# Side chains at the interface of a minibinder and a DUF2383 protein

## The starting design

The starting design was a 94-residue helical minibinder that lay against a DUF2383 domain-containing protein. All structures and binding effects described here were predicted by computation, not measured in a laboratory.

Target sequence: MKDVPRDQHVITASARQLELLDHLQARSVGARAWFDEMVEKADPEFRFVAVRFHGLHVEQVQRLTALITAVGGEADPSETMSAAMKRAGLSVRSVFGGIDGDMMDRIRASEAKVLAGFTEVIKAMEPSRYRDELVQMQGELQDLLQGVQSEERSLPDVPKED

Starting binder sequence: SDDADAQRLRDFVRAEKLLAQLIVLLAEGDPDDPEVRRRAQELGEETAALYRKLVPGLSEEAREAARRFEATVRAGDIDPKALVKAQFLIHLLA

The two are predicted to dock like this:
């Protein structure tokens, strides 16, 4: 009888929990698209940062997709805005004429919304391995943000030294 | 407030899913096929309706982008660049 899952009660998320998860997923997909564009278009000194954020969001979208499915939701992992734009020959640059400093500030604000999205869904969930995984993902994003800021400050002789 | 917030989250997620379907249809569909035109018009009209619900309270830039996209839908010649611009501003600001 140990095969009767205690987890079946946990894996049926409420409608509110699924709405928060879907919103977090959409935010993460959007961030992946922004950083995918930046990997291709950013100035060299920013590209390293863009690659790290892009990689994290690729991974977290996959984890969120699996989590949503496991708790009884419907996640669509097969199509993303980034993939659709690529198939159509479109990019953020083709729409906005280039990426500038104002766009970078908007994307930094979007990362803050992703972190807030994690907070809201974690608050709405009961203790479970799924909530623990969300806490871990939130921490990974927080650590990446902190690590990137620390590395930027640790480069005292970057390019204009002489 | 909770009901309005929940509906806004659903509308946000729905708009992202429709974007993906519409972009692929516009890029890969035969524009002379009446079924492709009908489907694109249906998706475009639903997307425009979602944007009208999402843009109140956002910047004038986002509201204008949504209006420009809707104008291409009303003209029957949906512009995928207008679509992408509207969606990105709504995604970033909503």
């Amino acid at each position: 009888m140990k095969d009767v899952p205690r987890d079946q009660h946990v894996i049926t998320a409420s409608a509110r929990q699924l709405e928060l998860l879907d919103h977090l997923q959409a935010r993460s997909v959007g961030a992946r698209a922004w950083f995918d564009e930046m990997v291709e278009k950013a100035d060299p000194e920013f590209r390293f940062v863009a690659v790290r954020f892009h990689g994290l969001h690729v991974e977290q979208v996959q984890r969120l997709t699996a989590l949503i499915t496991a708790v009884g939701g419907e996640a669509d992992p097969s199509e993303t805005m980034s993939a659709a734009m690529k198939r159509a020959g479109l990019s953020v640059r083709s729409v906005f004429g280039g990426i500038d400093g104002d766009m970078m500030d908007r994307i930094r604000a979007s990362e803050a919304k992703v972190l807030a999205g994690f907070t809201e869904v974690i608050k709405a969930m009961e203790p479970s391995r799924y909530r623990d995984e969300l806490v871990q993902m939130q921490g990974e994003l927080q650590d990446l943000l902190q690590g990137v800021q620390s590395e930027e400050r640790s480069l005292p002789d970057v390019p204009k030294e002489d | 407030s909770d009901d309005a917030d929940a509906q806004r989250l659903r509308d946000f997620v729905r708009a992202e899913k429709l974007l993906a379907q519409l972009i692929v249809l516009l890029a890969e569909g035969d524009p002379d096929d009446p079924e492709v035109r009908r489907r694109a018009q249906e998706l475009g009209e639903e997307t425009a309706a979602l944007y009208r619900k999402l843009v109140p309270g956002l910047s004038e830039e986002a509201r204008e982008a949504a209006r420009r996209f809707e104008a291409t839908v009303r003209a029957g010649d949906i512009d995928p660049k207008a679509l992408v611009k509207a969606q990105f501003l709504i995604h970033l600001l909503a």

Along binder helix 1, L9, R10, F12 and V13 met the target helix bearing E19, D22, H23 and A26, while L19, I23, V24 and A27 covered target M81, A84, R87 and A88. Helix 4 set V84, F88 and L92 against a hydrophobic target patch including W34, M85, V95 and F96. Binder E28 and E61 formed salt bridges with target R87 and R106, respectively.

Each candidate was made from, and compared with, the best design so far, called the working design.

## A6D and I23L

With A6D and I23L, the modelled complex seemed about as tightly bound as before. Both mutations lay in helix 1. Binder A6 had only grazed target E19, whereas D6 formed a salt bridge with target R16. L23 kept isoleucine's contact with target A84 and added M81 and M85, but binder F88 lost M81. The new contacts brought no clear gain, and neither mutation was kept.

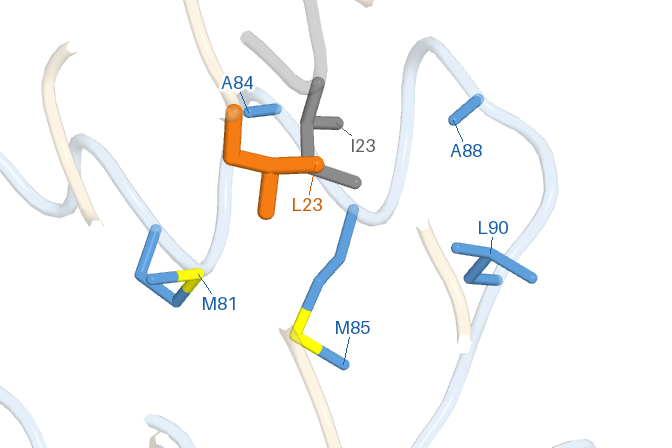
I23L near target M81, A84 and M85, with the old side chain gray, the new one orange and target residues blue. These views use one predicted model apiece and draw its polar contacts as dashes; only those that persist from model to model count as bonds in the text.

## L9G and F88H

Benchmarked against the working design, the L9G and F88H candidate ranked lower for predicted binding. It could not be placed reliably on the target, so its contacts were unknown. Binder L9 had rested against target H23, and F88 against W34, M81 and F96. Removing one side chain and making the other smaller and more polar probably sacrificed hydrophobic contact. Both mutations were dropped.

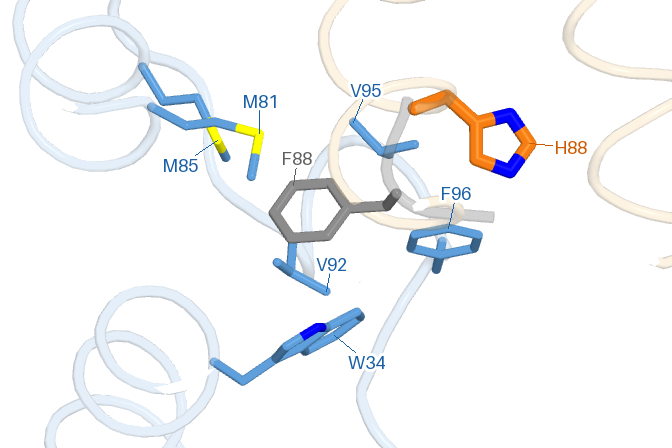
F88H, with the candidate laid onto the earlier design's pose, near target W34, M81 and F96.

## L9R and L93H

Computed assessment of L9R with L93H placed the pair far above the working design. Binder R9 retained target H23, reached E19 and L20, and formed a salt bridge with E19. Arginine suits such a site because its long stem can lie along neighbours while its tip pairs with an acid. At the end of helix 4, H93 remained peripheral, as leucine had been, skimming target R106 and K113. The contacts pointed to R9, though its effect was not isolated. This candidate became the working design.

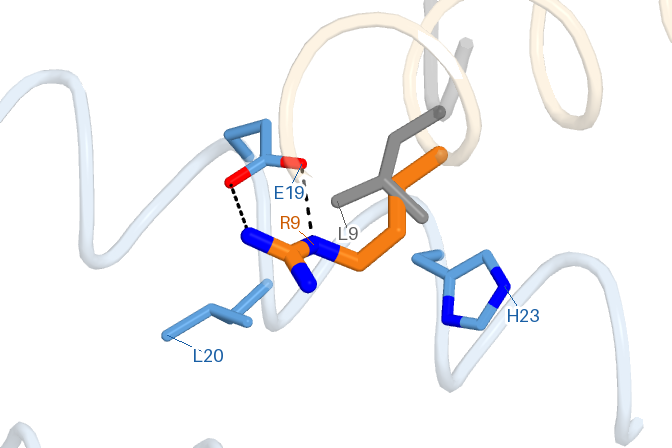
L9R beside target E19, L20 and H23.

## K17H and A27G

Introducing K17H and A27G into the binder left its predicted affinity about the same. In helix 1, H17 largely gave up lysine's contact with target D76, and G27 lacked the methyl group that had met target A88. Those contacts apparently mattered little in this setting. The working design stood.

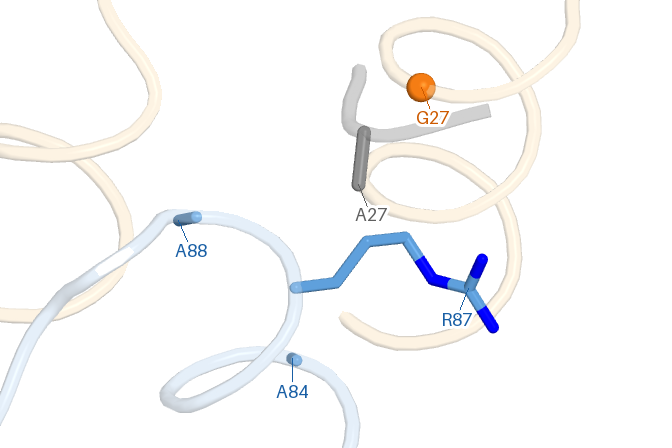
A27G beside target A84, R87 and A88.

## R9F and H93E

With R9F and H93E, the modelled complex seemed more loosely bound. Binder F9 still lay against target L20 and H23, but its uncharged ring could not pair with E19. Binder E93 gained a salt bridge with target R106 and a backbone hydrogen bond to K113. The loss at position 9 may have outweighed these gains, and the pair was set aside.

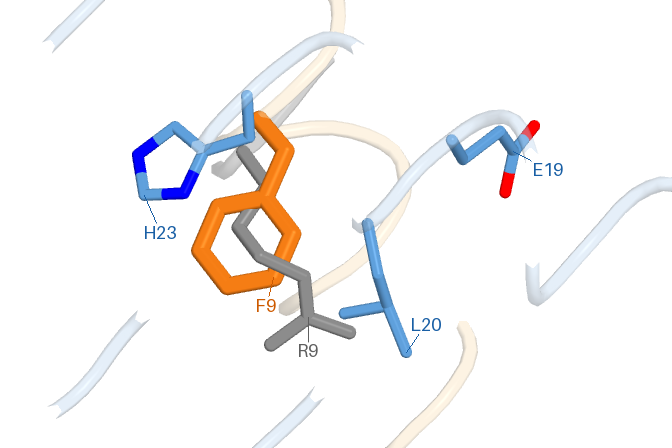
R9F beside target E19, L20 and H23.

## R9N and V24N

Compared with the working design, the R9N and V24N candidate ranked far lower for predicted binding. No dependable bound arrangement emerged. Asparagine lacks the reach and charge with which binder R9 had engaged target E19, and it is more polar than the valine that had met target A84. Either change could have contributed, and neither was retained.

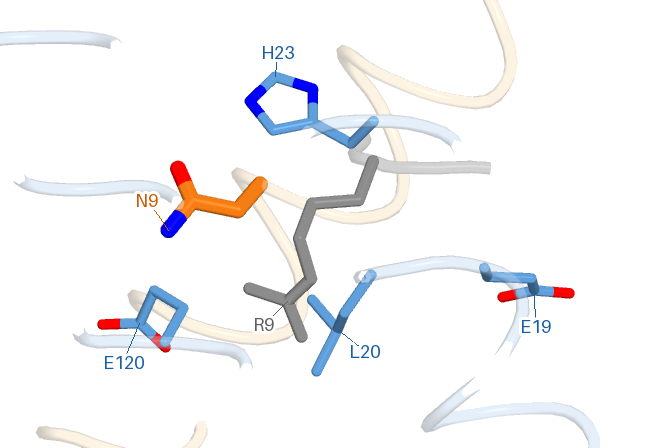
R9N with target E19, L20, H23 and E120.

## I23L and L58G

The prediction for I23L with L58G placed the pair far below the working design. Binder L23 kept target A84 and traded M85 for M81, while binder F12 lost target H23, A26 and R27. Position 58, in a binder loop, had no lasting target contact before or after. Since I23L had been tolerated alongside A6D, a plausible inference was that glycine loosened the binder's own structure. The candidate was discarded.

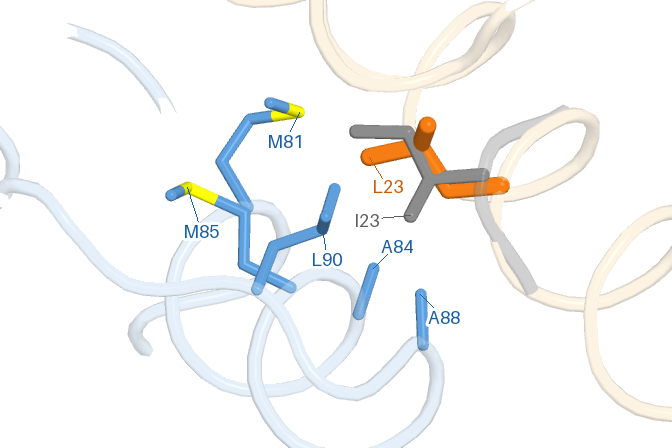
I23L, with the old binder laid onto the new pose, near target M81, A84 and M85.

## F12E and K85G

Introducing F12E and K85G lowered the binder's predicted affinity. The F12 ring had spanned target H23, A26 and R27. E12 hydrogen-bonded to H23 and formed a salt bridge with R27, but no longer covered A26. In helix 4, G85 lost lysine's contact with target V95, and binder H91 and A94 lost their backbone hydrogen bonds to target R27. The new polar pairings seemingly could not repay these losses, and glycine may also have weakened the helix. Neither mutation was kept.

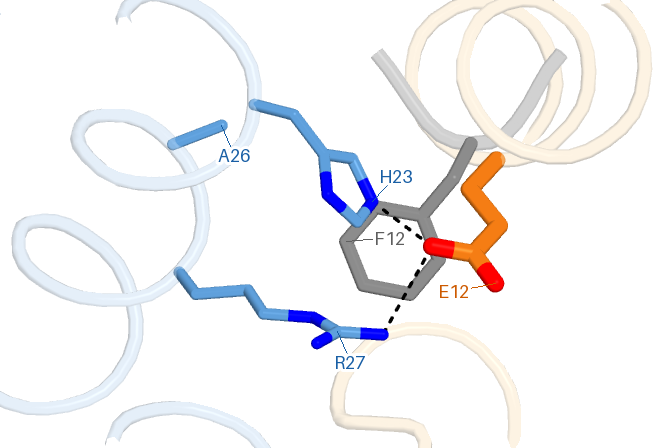
F12E beside target H23, A26 and R27.

## I23L and H93E

With I23L and H93E, the modelled complex seemed more tightly bound. Binder L23 met target A84 and M85, just as isoleucine had. E93 replaced histidine's glancing contacts with a salt bridge to target R106 and a backbone hydrogen bond to K113, and binder L92 also reached R106. An acid plausibly suited this basic patch, which would fit R9F having caused the earlier setback, although L23 may have shared the credit. Both mutations entered the working design.

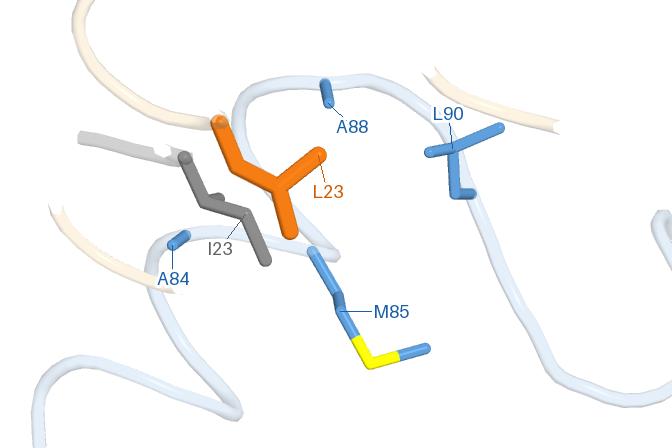
I23L beside target A84, M85, A88 and L90.

## E93V and A94Y

Benchmarked against the working design, the E93V and A94Y candidate ranked about equally for predicted binding. Binder V93 lost the salt bridge with target R106 but kept the backbone hydrogen bond to K113. The binder's terminal residue, now Y94, kept its backbone hydrogen bond to target R27 and added one to H23. Either the changes offset each other or the salt bridge was dispensable. The working design was unchanged.

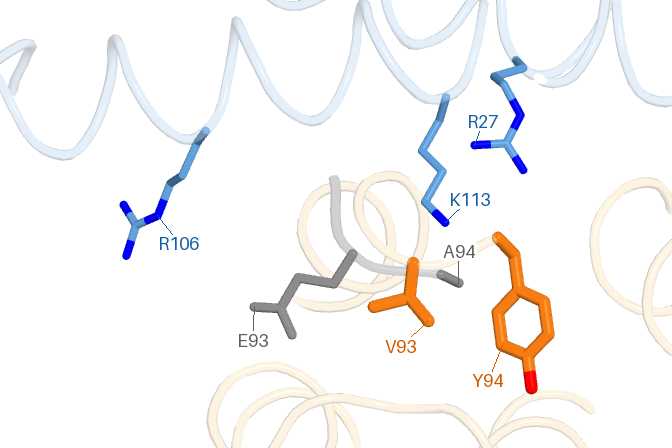
A94Y and E93V near target R27, R106 and K113.

## L19A and A20P

Computed assessment of L19A with A20P placed the pair above the working design. In helix 1, A19 surrendered most of leucine's contact with target M81. Binder A20 had met target T80, whereas P20 fitted against E79, T80 and M81. Binder K17 also gained a salt bridge with target D76. Proline often disrupts helices, but here its ring may have filled space beside the shortened residue 19. The mutations were carried forward together, their separate effects unknown.

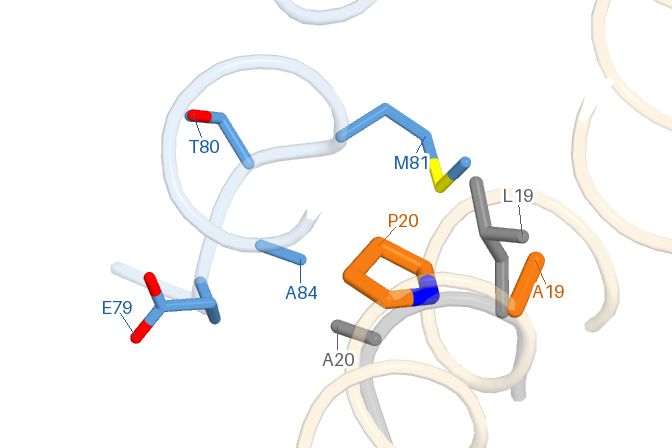
A20P and L19A beside target E79, T80, M81 and A84.

## V24L and L89P

Introducing V24L and L89P roughly preserved the binder's predicted affinity. L24 kept valine's contacts with target E79 and R87 but lost A84. In helix 4, position 89 only brushed target R106, whether leucine or proline. The contacts did not explain why this helix tolerated proline. Neither mutation was adopted.

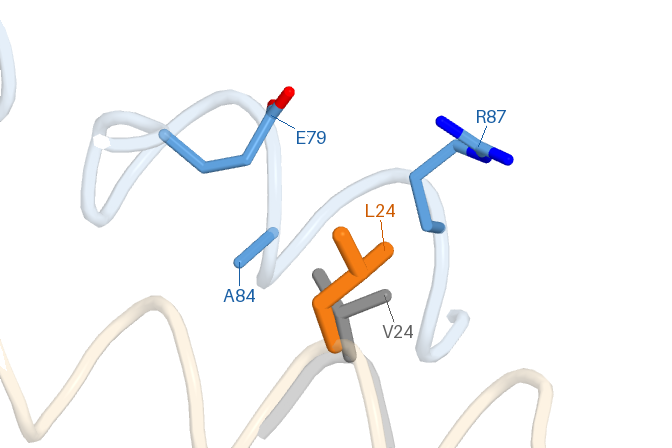
V24L beside target E79, A84 and R87.

## V24S and E61R

With V24S and E61R, the modelled complex seemed about as tightly bound. The smaller S24 drew back from target E79, A84 and R87. In helix 3, R61 exchanged glutamate's salt bridge with target R106 for one with D102, while staying near the like-charged R106. The alternative partner may have cushioned the charge reversal. The working design was retained.

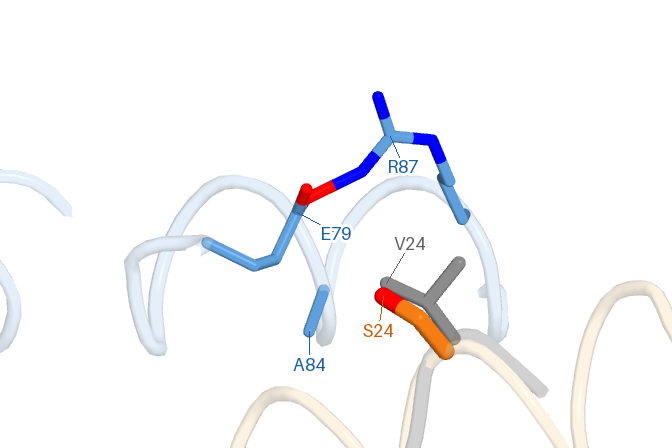
V24S beside target E79, A84 and R87.

## V13R and V24D

Set against the working design, the V13R and V24D candidate ranked far lower for predicted binding. Binder R13 kept target A26 but shifted from H23 to D22. D24 formed a salt bridge with target R87 in place of valine's close fit against E79, A84 and R87. Between them, binder E16 and K17 lost close contact with target A26 and D76, respectively. Bulk at position 13, or an acid near target E79, may have unsettled helix 1. Both mutations were rejected.

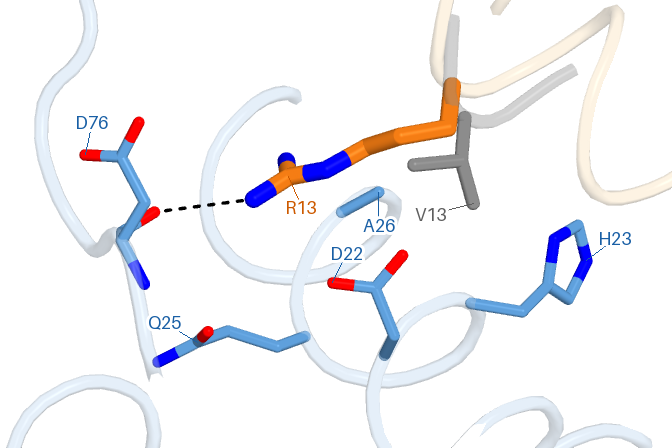
V13R near target D22, H23 and A26.

## A6E and E61N

The prediction for A6E with E61N placed the pair about level with the working design. Binder E6 touched target E19 more fully than alanine had, but brought like charges together. N61 lost the salt bridge with target R106 and found no stable partner, again suggesting that this bridge was not essential. Neither mutation was kept.

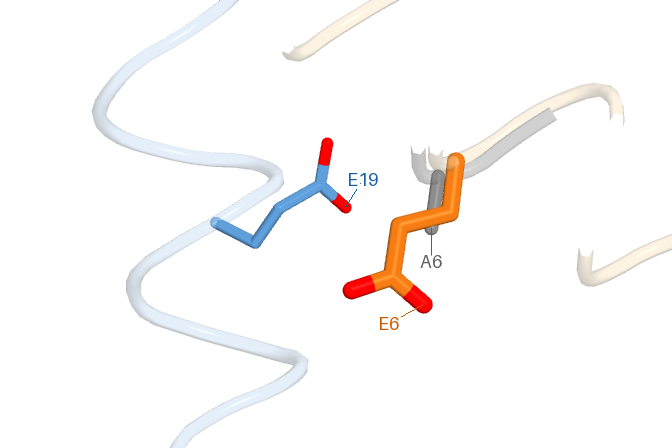
A6E beside target E19.

## The final design

The best design was the candidate that introduced L19A and A20P. It differed from the start by L9R, L19A, A20P, I23L and L93E, and ranked far above it for predicted binding, with a confidently modelled interface.

Final binder sequence: SDDADAQRRRDFVRAEKLAPQLLVLLAEGDPDDPEVRRRAQELGEETAALYRKLVPGLSEEAREAARRFEATVRAGDIDPKALVKAQFLIHLEA

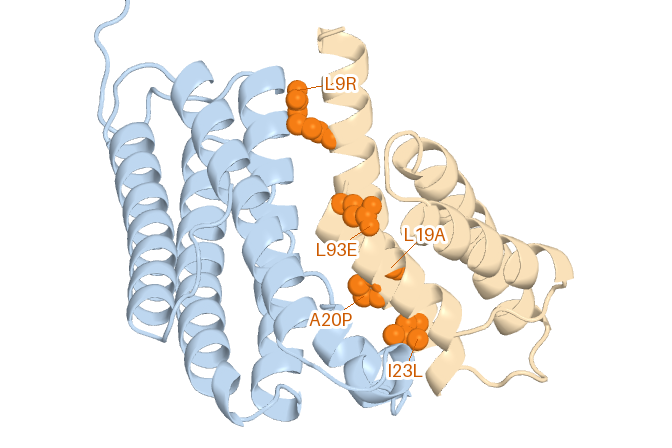
The whole final complex, with the target pale blue, the binder pale orange and side chains that differ from the start as orange spheres.

## What this target wants from a binder

The predictions favored an interface carried by binder helices 1 and 4, although paired mutations made each positional preference an inference. In helix 1, they favored a long, positive side chain at position 9 for target E19, an aromatic ring at 12 across target H23, A26 and R27, and compact valine at 13. Alanine at 19 with proline at 20 suited target E79 to M81, while a branched hydrophobic residue at 23 covered target A84 and M85.

In helix 4, the favored design placed nonpolar V84 and aromatic F88 against the hydrophobic patch around target W34, with binder H91 and L92 alongside. Of these, only F88 was varied. Glutamate at 93 was favored near target R106 and K113, though only its backbone hydrogen bond persisted in the final model.

Binder positions 6, 17, 27, 61, 89 and 94 tolerated the substitutions tried, and 24 accepted leucine or serine. The predictions disfavored candidates that replaced R9, made F12 or F88 polar, put glycine at 58 or 85, or combined arginine at 13 with aspartate at 24. A new salt bridge was generally not enough when the surrounding close contacts were lost.